Q: The target is a DUF4426 domain-containing protein from Hahella: MTRSLCFLLLTFIVRSALAETTGIPASVSQVQTKIVNGQVVRIVQHNMEINPIIQFEILSRPDFEPLQTLTVGELPYRVETLSLRDSSGAFVEKVIVGDTHISIVFEYFFIEGQSALFECQLPVSGKHFGSFQCSKE

The starting minibinder is: MKDGELYEKEFKEPEEDGIKYYHDFFFFVNGKPRTQRLEFLDEEFYKKQLPQIKQAKEIILEELKKQ

Computed backbone of the complex, before any changes:
């Protein structure tokens, strides 16, 4: 009886450690998977009216488990940051896959009523993302 | 399509870099159309992601119950 209790407790701990799964939220509008610099990169776009973020993940092989996750809710531009949530609207216009980076072009609508295009780059080196940086087009 | 219903579509598209696999969800939340498109790298990746597709469907169905 006591030995069976210890066995069950150990089994429970192992199952708890292995039970973590990540579902795709209903707010997600698009998930893309690309090869960038030899890495499997998953790009998760949310519906900007519901959850104004974009997420990037590096996935392992062969199991395709997340190794690194980056969540972006702001566009770093010069010494400022432009919040996607504080905009009048923000839209992903295109996703461009380079050899060693991902480029995202955003159309950002300011509260004042004007818009601008921002090209943002995310480097991939080894199993890590570099610095997310944006420039105005 | 009724509120509380979920439509799914699977397809593949030949592209320059190979054949891409897609799984689309279409549904309505409070009268507004919503879509979720899942693009997969290739057939091997798609097959390994089937449990995640099922989980994504369950999450959407749970969201639909809230309206």
């Amino acid at each position: 009886m006591t030995r069976s209790l210890c066995f069950l407790l150990l089994t429970f701990i192992v199952r708890s450690a292995l039970a973590e799964t990540t579902g795709i939220p209903a707010s997600v509008s698009q998930v893309q998977t690309k090869i960038v610099n030899g890495q499997v990169v998953r790009i998760v776009q949310h519906n900007m009216e519901i959850n104004p973020i974009i997420q990037f993940e590096i996935l392992s092989r062969p199991d395709f488990e997340p190794l690194q996750t980056l969540t972006v809710g702001e566009l770093p531009y010069r010494v400022e940051t432009l919040s996607l949530r504080d905009s009048s609207g923000a839209f992903v216009e295109k996703v461009i896959v380079g050899d060693t980076h991902i480029s995202i072009v955003f159309e950002y609508f300011f509260i004042e009523g004007q818009s601008a295009l921002f090209e943002c780059q995310l480097p991939v080196s080894g199993k890590h993302f570099g610095s997310f940086q944006c420039s105005k087009e | 399509m009724k509120d509380g219903e979920l439509y799914e579509k699977e397809f593949k598209e030949p592209e320059e870099d190979g054949i891409k696999y897609y799984h689309d969800f279409f549904f309505f939340v409070n009268g507004k159309p919503r879509t979720q498109r899942l693009e997969f790298l290739d057939e091997e990746f798609y097959k390994k992601q089937l449990p995640q597709i099922k989980q994504a469907k369950e999450i959407i169905l749970e969201e639909l119950k809230k309206q």

A: All structures and binding outcomes here are computed predictions, untested by experiment.

Q: Binder Ile60 and Glu63 both rest against target Ala26. Does changing isoleucine 60 to tyrosine and glutamate 63 to valine improve complementarity?

A: No, predicted binding worsens sharply. The mutant has no reliable placement on the target, so there are no contacts to explain the loss.

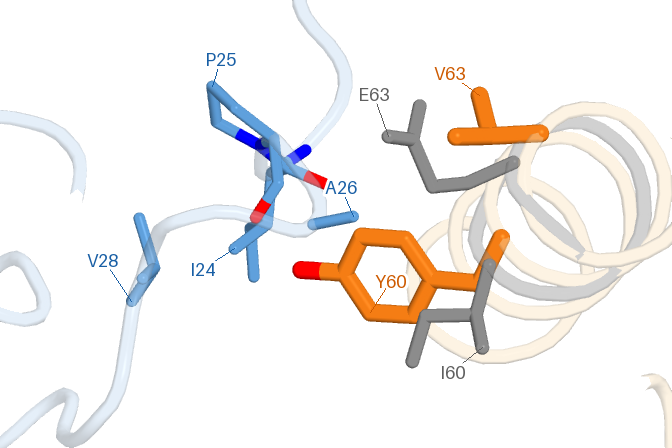
Isoleucine 60 to tyrosine and glutamate 63 to valine, overlaid on the parent pose near target Ala26, with old side chains gray, new ones orange and target residues blue. Here and below, any dashes link polar atoms that lie close in one sampled model; the text counts only contacts that most of the models share.

Q: Binder Arg37, in strand 3, pairs its backbone with target Ser29 and Val31. Does arginine 37 to leucine leave the target bound more firmly?

A: No, about as firmly in the prediction, so the parent sequence stays. Leucine keeps those backbone hydrogen bonds, which probably depend little on the side chain.

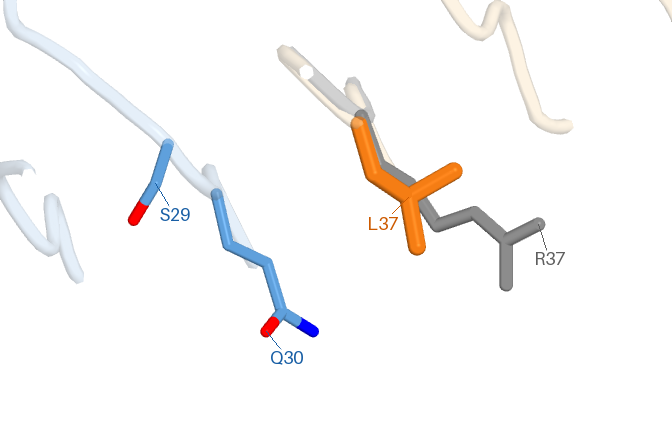
Arginine 37 to leucine, beside target Ser29 and Gln30.

Q: True or false: binding changes very little with glutamine 36 to isoleucine, phenylalanine 45 to leucine, lysine 48 to leucine and alanine 56 to valine.

A: Gln36 hydrogen-bonds to the target backbone at Pro25 and Val28, and Lys48 at Pro62. Phe45 touches target Thr33, Leu59 and Phe64, and Ala56 meets target Ile24. The statement is false; predicted binding deteriorates greatly. No dependable pose emerges, and no single substitution can be blamed.

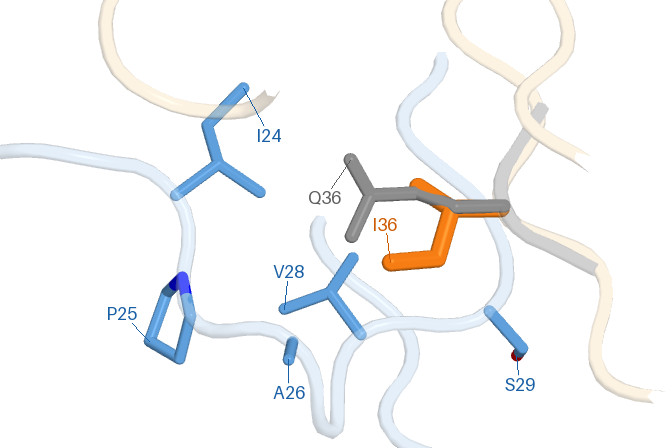
Glutamine 36 to isoleucine, overlaid on the parent pose near target Pro25 and Val28.

Q: Binder Glu39 pairs with target Val31 and forms a salt bridge with target Lys34. Suppose glutamate 39 to tryptophan is introduced, with glutamine 36 to asparagine beside target Val28. What happens?

A: Binding is expected to weaken severely. The pose is uncertain, but tryptophan cannot form that salt bridge, which may contribute.

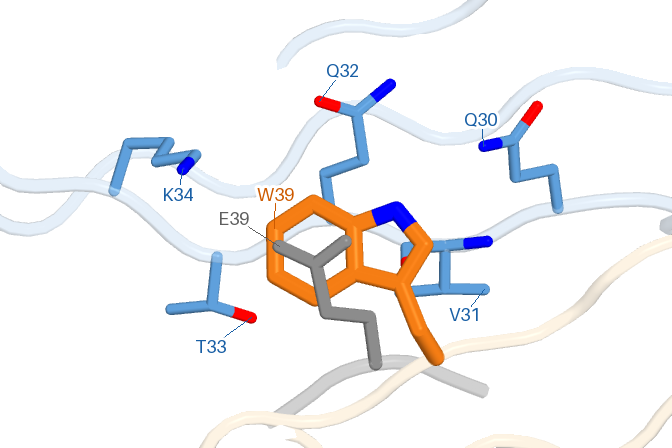
Glutamate 39 to tryptophan, near target Gln32 and Lys34.

Q: Binder Lys20 sits near the like charge of target Lys34. What is the net effect of lysine 20 to tyrosine, together with glutamate 39 to glutamine, phenylalanine 45 to tyrosine and alanine 56 to isoleucine?

A: A large predicted loss, with no trustworthy pose. Neutralizing binder Glu39 or crowding target Ile24 might outweigh any relief from repulsion.

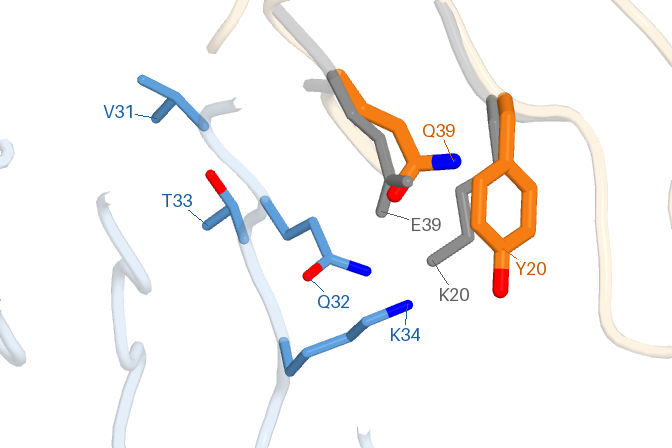
Glutamate 39 to glutamine and lysine 20 to tyrosine, overlaid on the parent pose near target Lys34.

Q: Binder Leu38 touches target Ile24 and Val31, while loop residue Leu41 covers target Thr33, Lys34 and Ile35. Does the fit improve with leucine 38 to phenylalanine, leucine 41 to valine, phenylalanine 45 to alanine and lysine 48 to asparagine?

A: No, modelled binding worsens. Phe38 keeps leucine's partners, but Val41 and Ala45 only graze the target, and Glu39 loses its salt bridge. The smaller side chains probably leave the surface around target Thr33 underpacked.

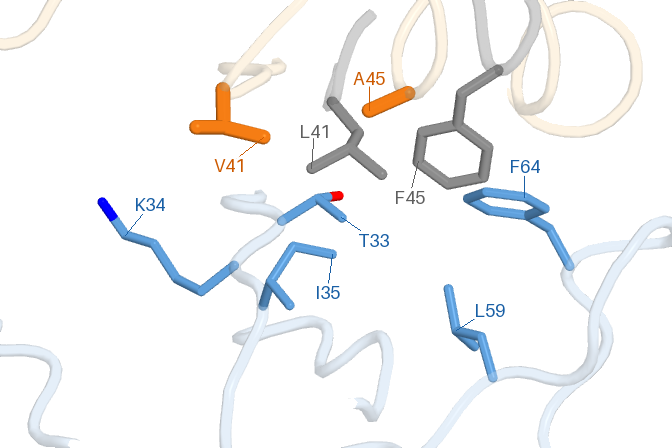
Phenylalanine 45 to alanine and leucine 41 to valine, near target Thr33, Ile35 and Phe64.

Q: Is the target held more firmly after arginine 34 to leucine, threonine 35 to serine, arginine 37 to glutamine and isoleucine 60 to methionine?

A: Arg34 hydrogen-bonds to the backbone of target Ala26 and lies against target Ile50, while Thr35 only brushes target Val28 and Ser29. The mutant is predicted to bind far less firmly. Leu34 loses both of arginine's contacts, a plausible cause, though the substitutions are not separated.

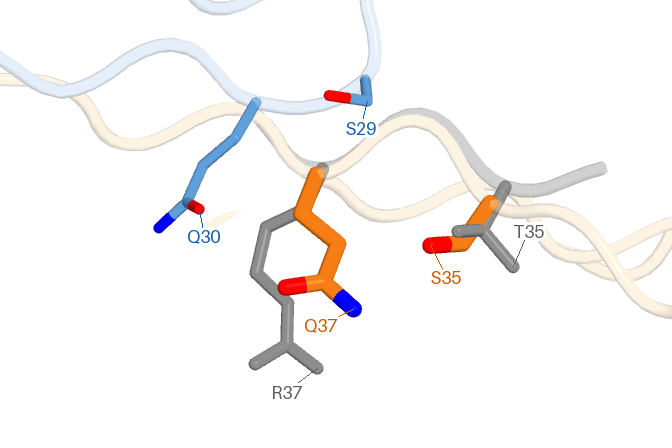
Arginine 37 to glutamine and threonine 35 to serine, beside target Ser29 and Gln30.

Q: Binder Gln36 bonds to the target backbone, whereas Gln52 has no steady partner. True or false: glutamine 36 to methionine with glutamine 52 to leucine changes little.

A: False; computed binding deteriorates. Met36 lies against target Ile24, Ala26 and Val28, and Leu52 also reaches Ile24, while binder Gln55 loses target Gly23. These contacts don't clearly explain the decline.

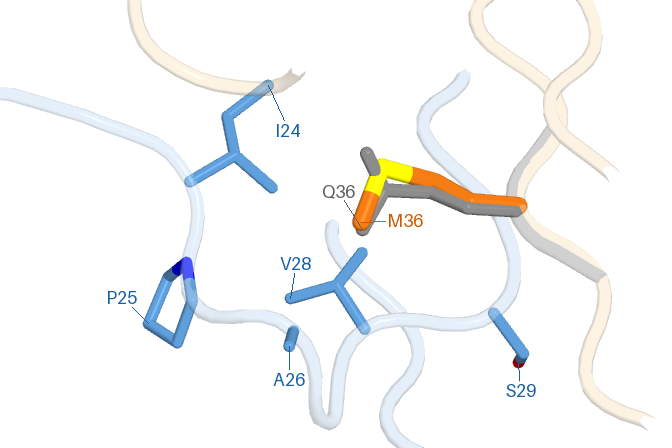
Glutamine 36 to methionine, near target Ile24, Ala26 and Val28.

Q: Suppose leucine 41 to histidine is introduced alone, over target Thr33, Lys34 and Ile35. What happens?

A: Predicted binding weakens greatly. The binder shifts, with His41 touching target Thr33, Ile35 and Val40, and binder Ala56 leaving target Ile24. The rigid ring may fit poorly in the original arrangement.

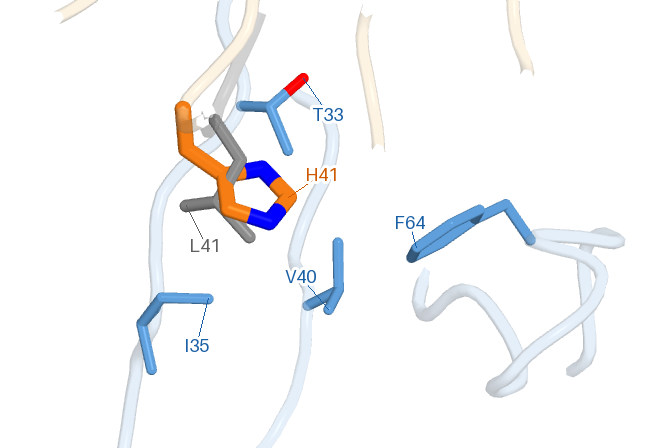
Leucine 41 to histidine near target Thr33, Ile35 and Val40, with the old binder overlaid on the new pose.

Q: What is the net effect of arginine 37 to lysine, where the binder pairs with target Ser29 and Val31?

A: A predicted gain, and this mutant becomes the parent sequence. The backbone pairing persists and binder Ile60 loses contact with target Ala26, but both also happen with leucine, so the gain is unexplained.

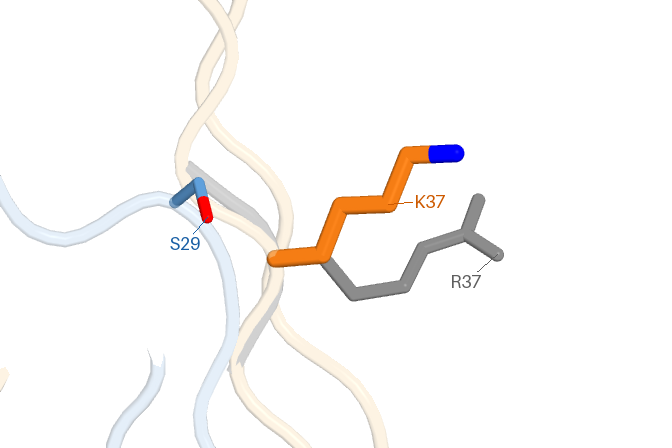
Arginine 37 to lysine, beside target Ser29.

Q: Binder Ile59 touches target Gly23 and Pro25, and Leu41 now also reaches target Val40. Does complementarity improve with glutamine 36 to methionine, leucine 38 to phenylalanine, leucine 41 to aspartate and isoleucine 59 to serine?

A: Yes, predicted binding improves, and all four join the parent sequence. Met36 and Phe38 both contact target Ile24. Asp41 gains a salt bridge to target Lys34 and a backbone hydrogen bond with target Thr33. Ser59 bonds to the backbone of target Ile24, and binder Phe45 trades target Leu59 for Ile35 and Val40. Charge pairing and longer strand pairing may help, though no substitution is isolated.

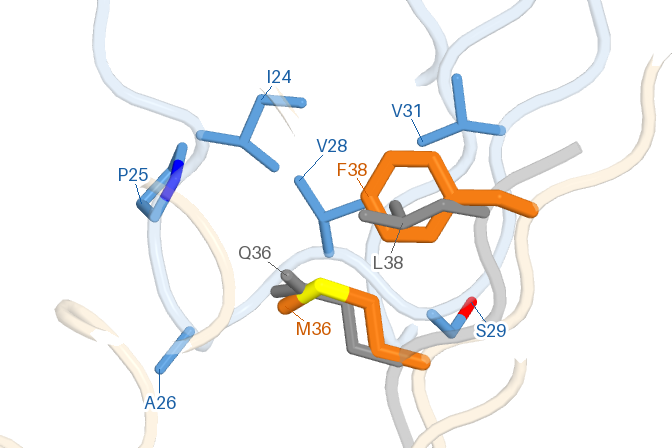
Glutamine 36 to methionine and leucine 38 to phenylalanine, near target Ile24, Val28 and Val31.

Q: Binder Lys48 leans on target Phe64, and Gln52 just skims target Ile24 and Arg42. I'm curious whether lysine 48 to glycine with glutamine 52 to leucine holds the target more firmly.

A: Yes, more firmly by prediction, and both are carried forward. Leu52 settles against target Ile24 and Arg42. Gly48 scarcely reaches target Phe64, but binder Glu44 now contacts that ring and forms a salt bridge with target Arg61, perhaps using room that lysine vacates. Met36 and Leu52 fare worse as a pair in the starting sequence, so their value seems to depend on their surroundings.

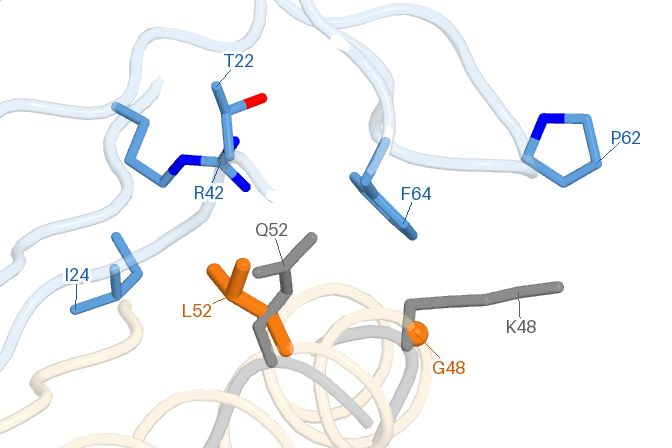
Glutamine 52 to leucine and lysine 48 to glycine, near target Ile24, Arg42 and Phe64.

Q: Binder Gln55 touches target Gly23 and hydrogen-bonds to the backbone of target Ile24. True or false: glutamine 55 to asparagine changes binding very little.

A: True, as modelled, and the parent sequence keeps glutamine. The shorter amide retains the hydrogen bond, which may be enough.

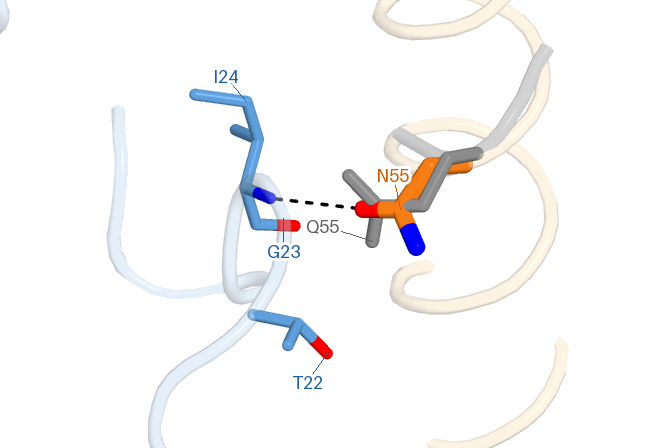
Glutamine 55 to asparagine, beside target Gly23 and Ile24.

Q: Binder Phe26, in strand 2, makes no lasting target contact. What would phenylalanine 26 to tyrosine do?

A: Little change in binding is expected, and the substitution is not kept. Tyrosine likewise finds no steady partner on the target.

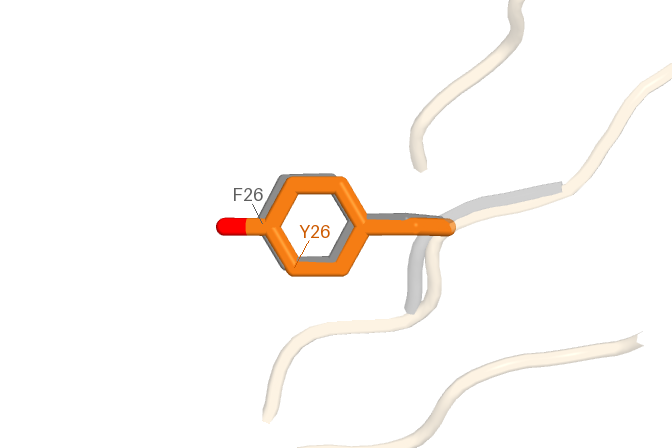
Phenylalanine 26 to tyrosine, with no target residue close enough to draw.

Q: Binder Tyr7 also lacks a steady target contact. What is the net effect of tyrosine 7 to isoleucine, plus glutamine 55 to asparagine beside target Ile24?

A: Essentially none is predicted, so the parent sequence stands. Ile7 stays unengaged, and Asn55 again preserves the hydrogen bond.

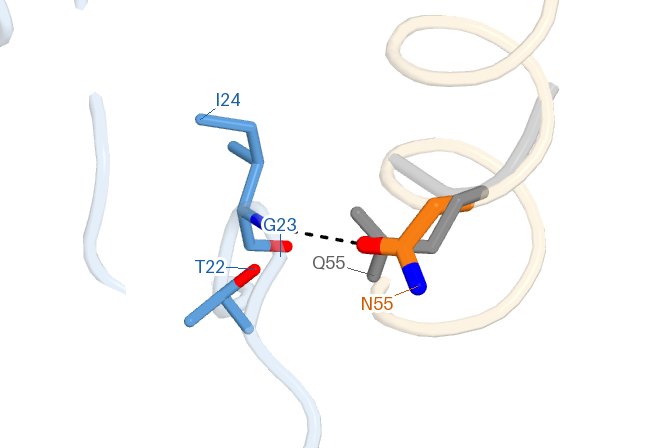
Glutamine 55 to asparagine, near target Thr22, Gly23 and Ile24.

Q: Binder Phe45 nestles among target Thr33, Ile35, Val40 and Phe64, and Ala56 meets target Ile24. Does phenylalanine 45 to leucine with alanine 56 to glutamine improve the fit?

A: No, predicted binding worsens sharply. Both positions keep their partners, but binder Met36, Glu44 and Leu52 lose their packing against target Ile24, Phe64 and Arg42, respectively. Less bulk at 45 or more at 56 may unsettle these neighbors.

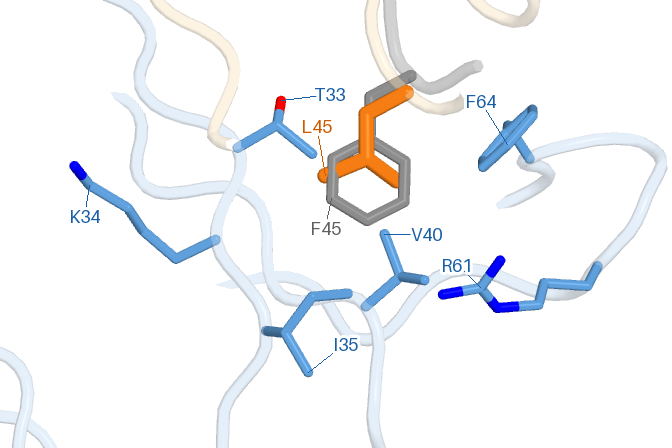
Phenylalanine 45 to leucine, among target Thr33, Ile35, Val40 and Phe64.

Q: Which design is best overall?

A: The one carrying Met36, Lys37, Phe38, Asp41, Gly48, Leu52 and Ser59. Its interface is confidently modelled, and its predicted binding far exceeds the start's: MKDGELYEKEFKEPEEDGIKYYHDFFFFVNGKPRTMKFEFDDEEFYKGQLPLIKQAKESILEELKKQ

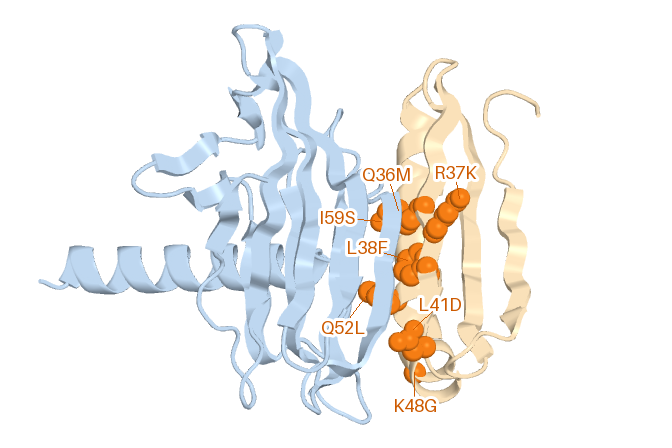
The final complex, with the target pale blue, the binder pale orange and side chains that differ from the start as orange spheres.

Q: What does this target want from a binder?

A: The predictions favor a strand whose backbone, at binder positions 37 and 39, pairs with target Ser29, Val31 and Thr33, with lysine the best residue tried at 37. They also favor acidic side chains facing the target's positive charges: binder Glu39 and Asp41 at target Lys34, and binder Glu44 at target Arg61.

Two hydrophobic patches flank that pairing. The binder's aromatic Phe45 covers target Ile35, Val40 and Phe64, while its Met36, Phe38, Leu52 and small Ala56 cover the area of target Ile24, Val28 and Val31. Binder Arg34, Gln55 and Ser59 add polar side chains that bond to the target's loop backbone.

The predictions disfavor histidine at binder position 41. Enlarging binder Ala56, shrinking Phe45, or replacing Arg34, Glu39 or Ile60 also looks risky, although those changes appear only alongside other substitutions.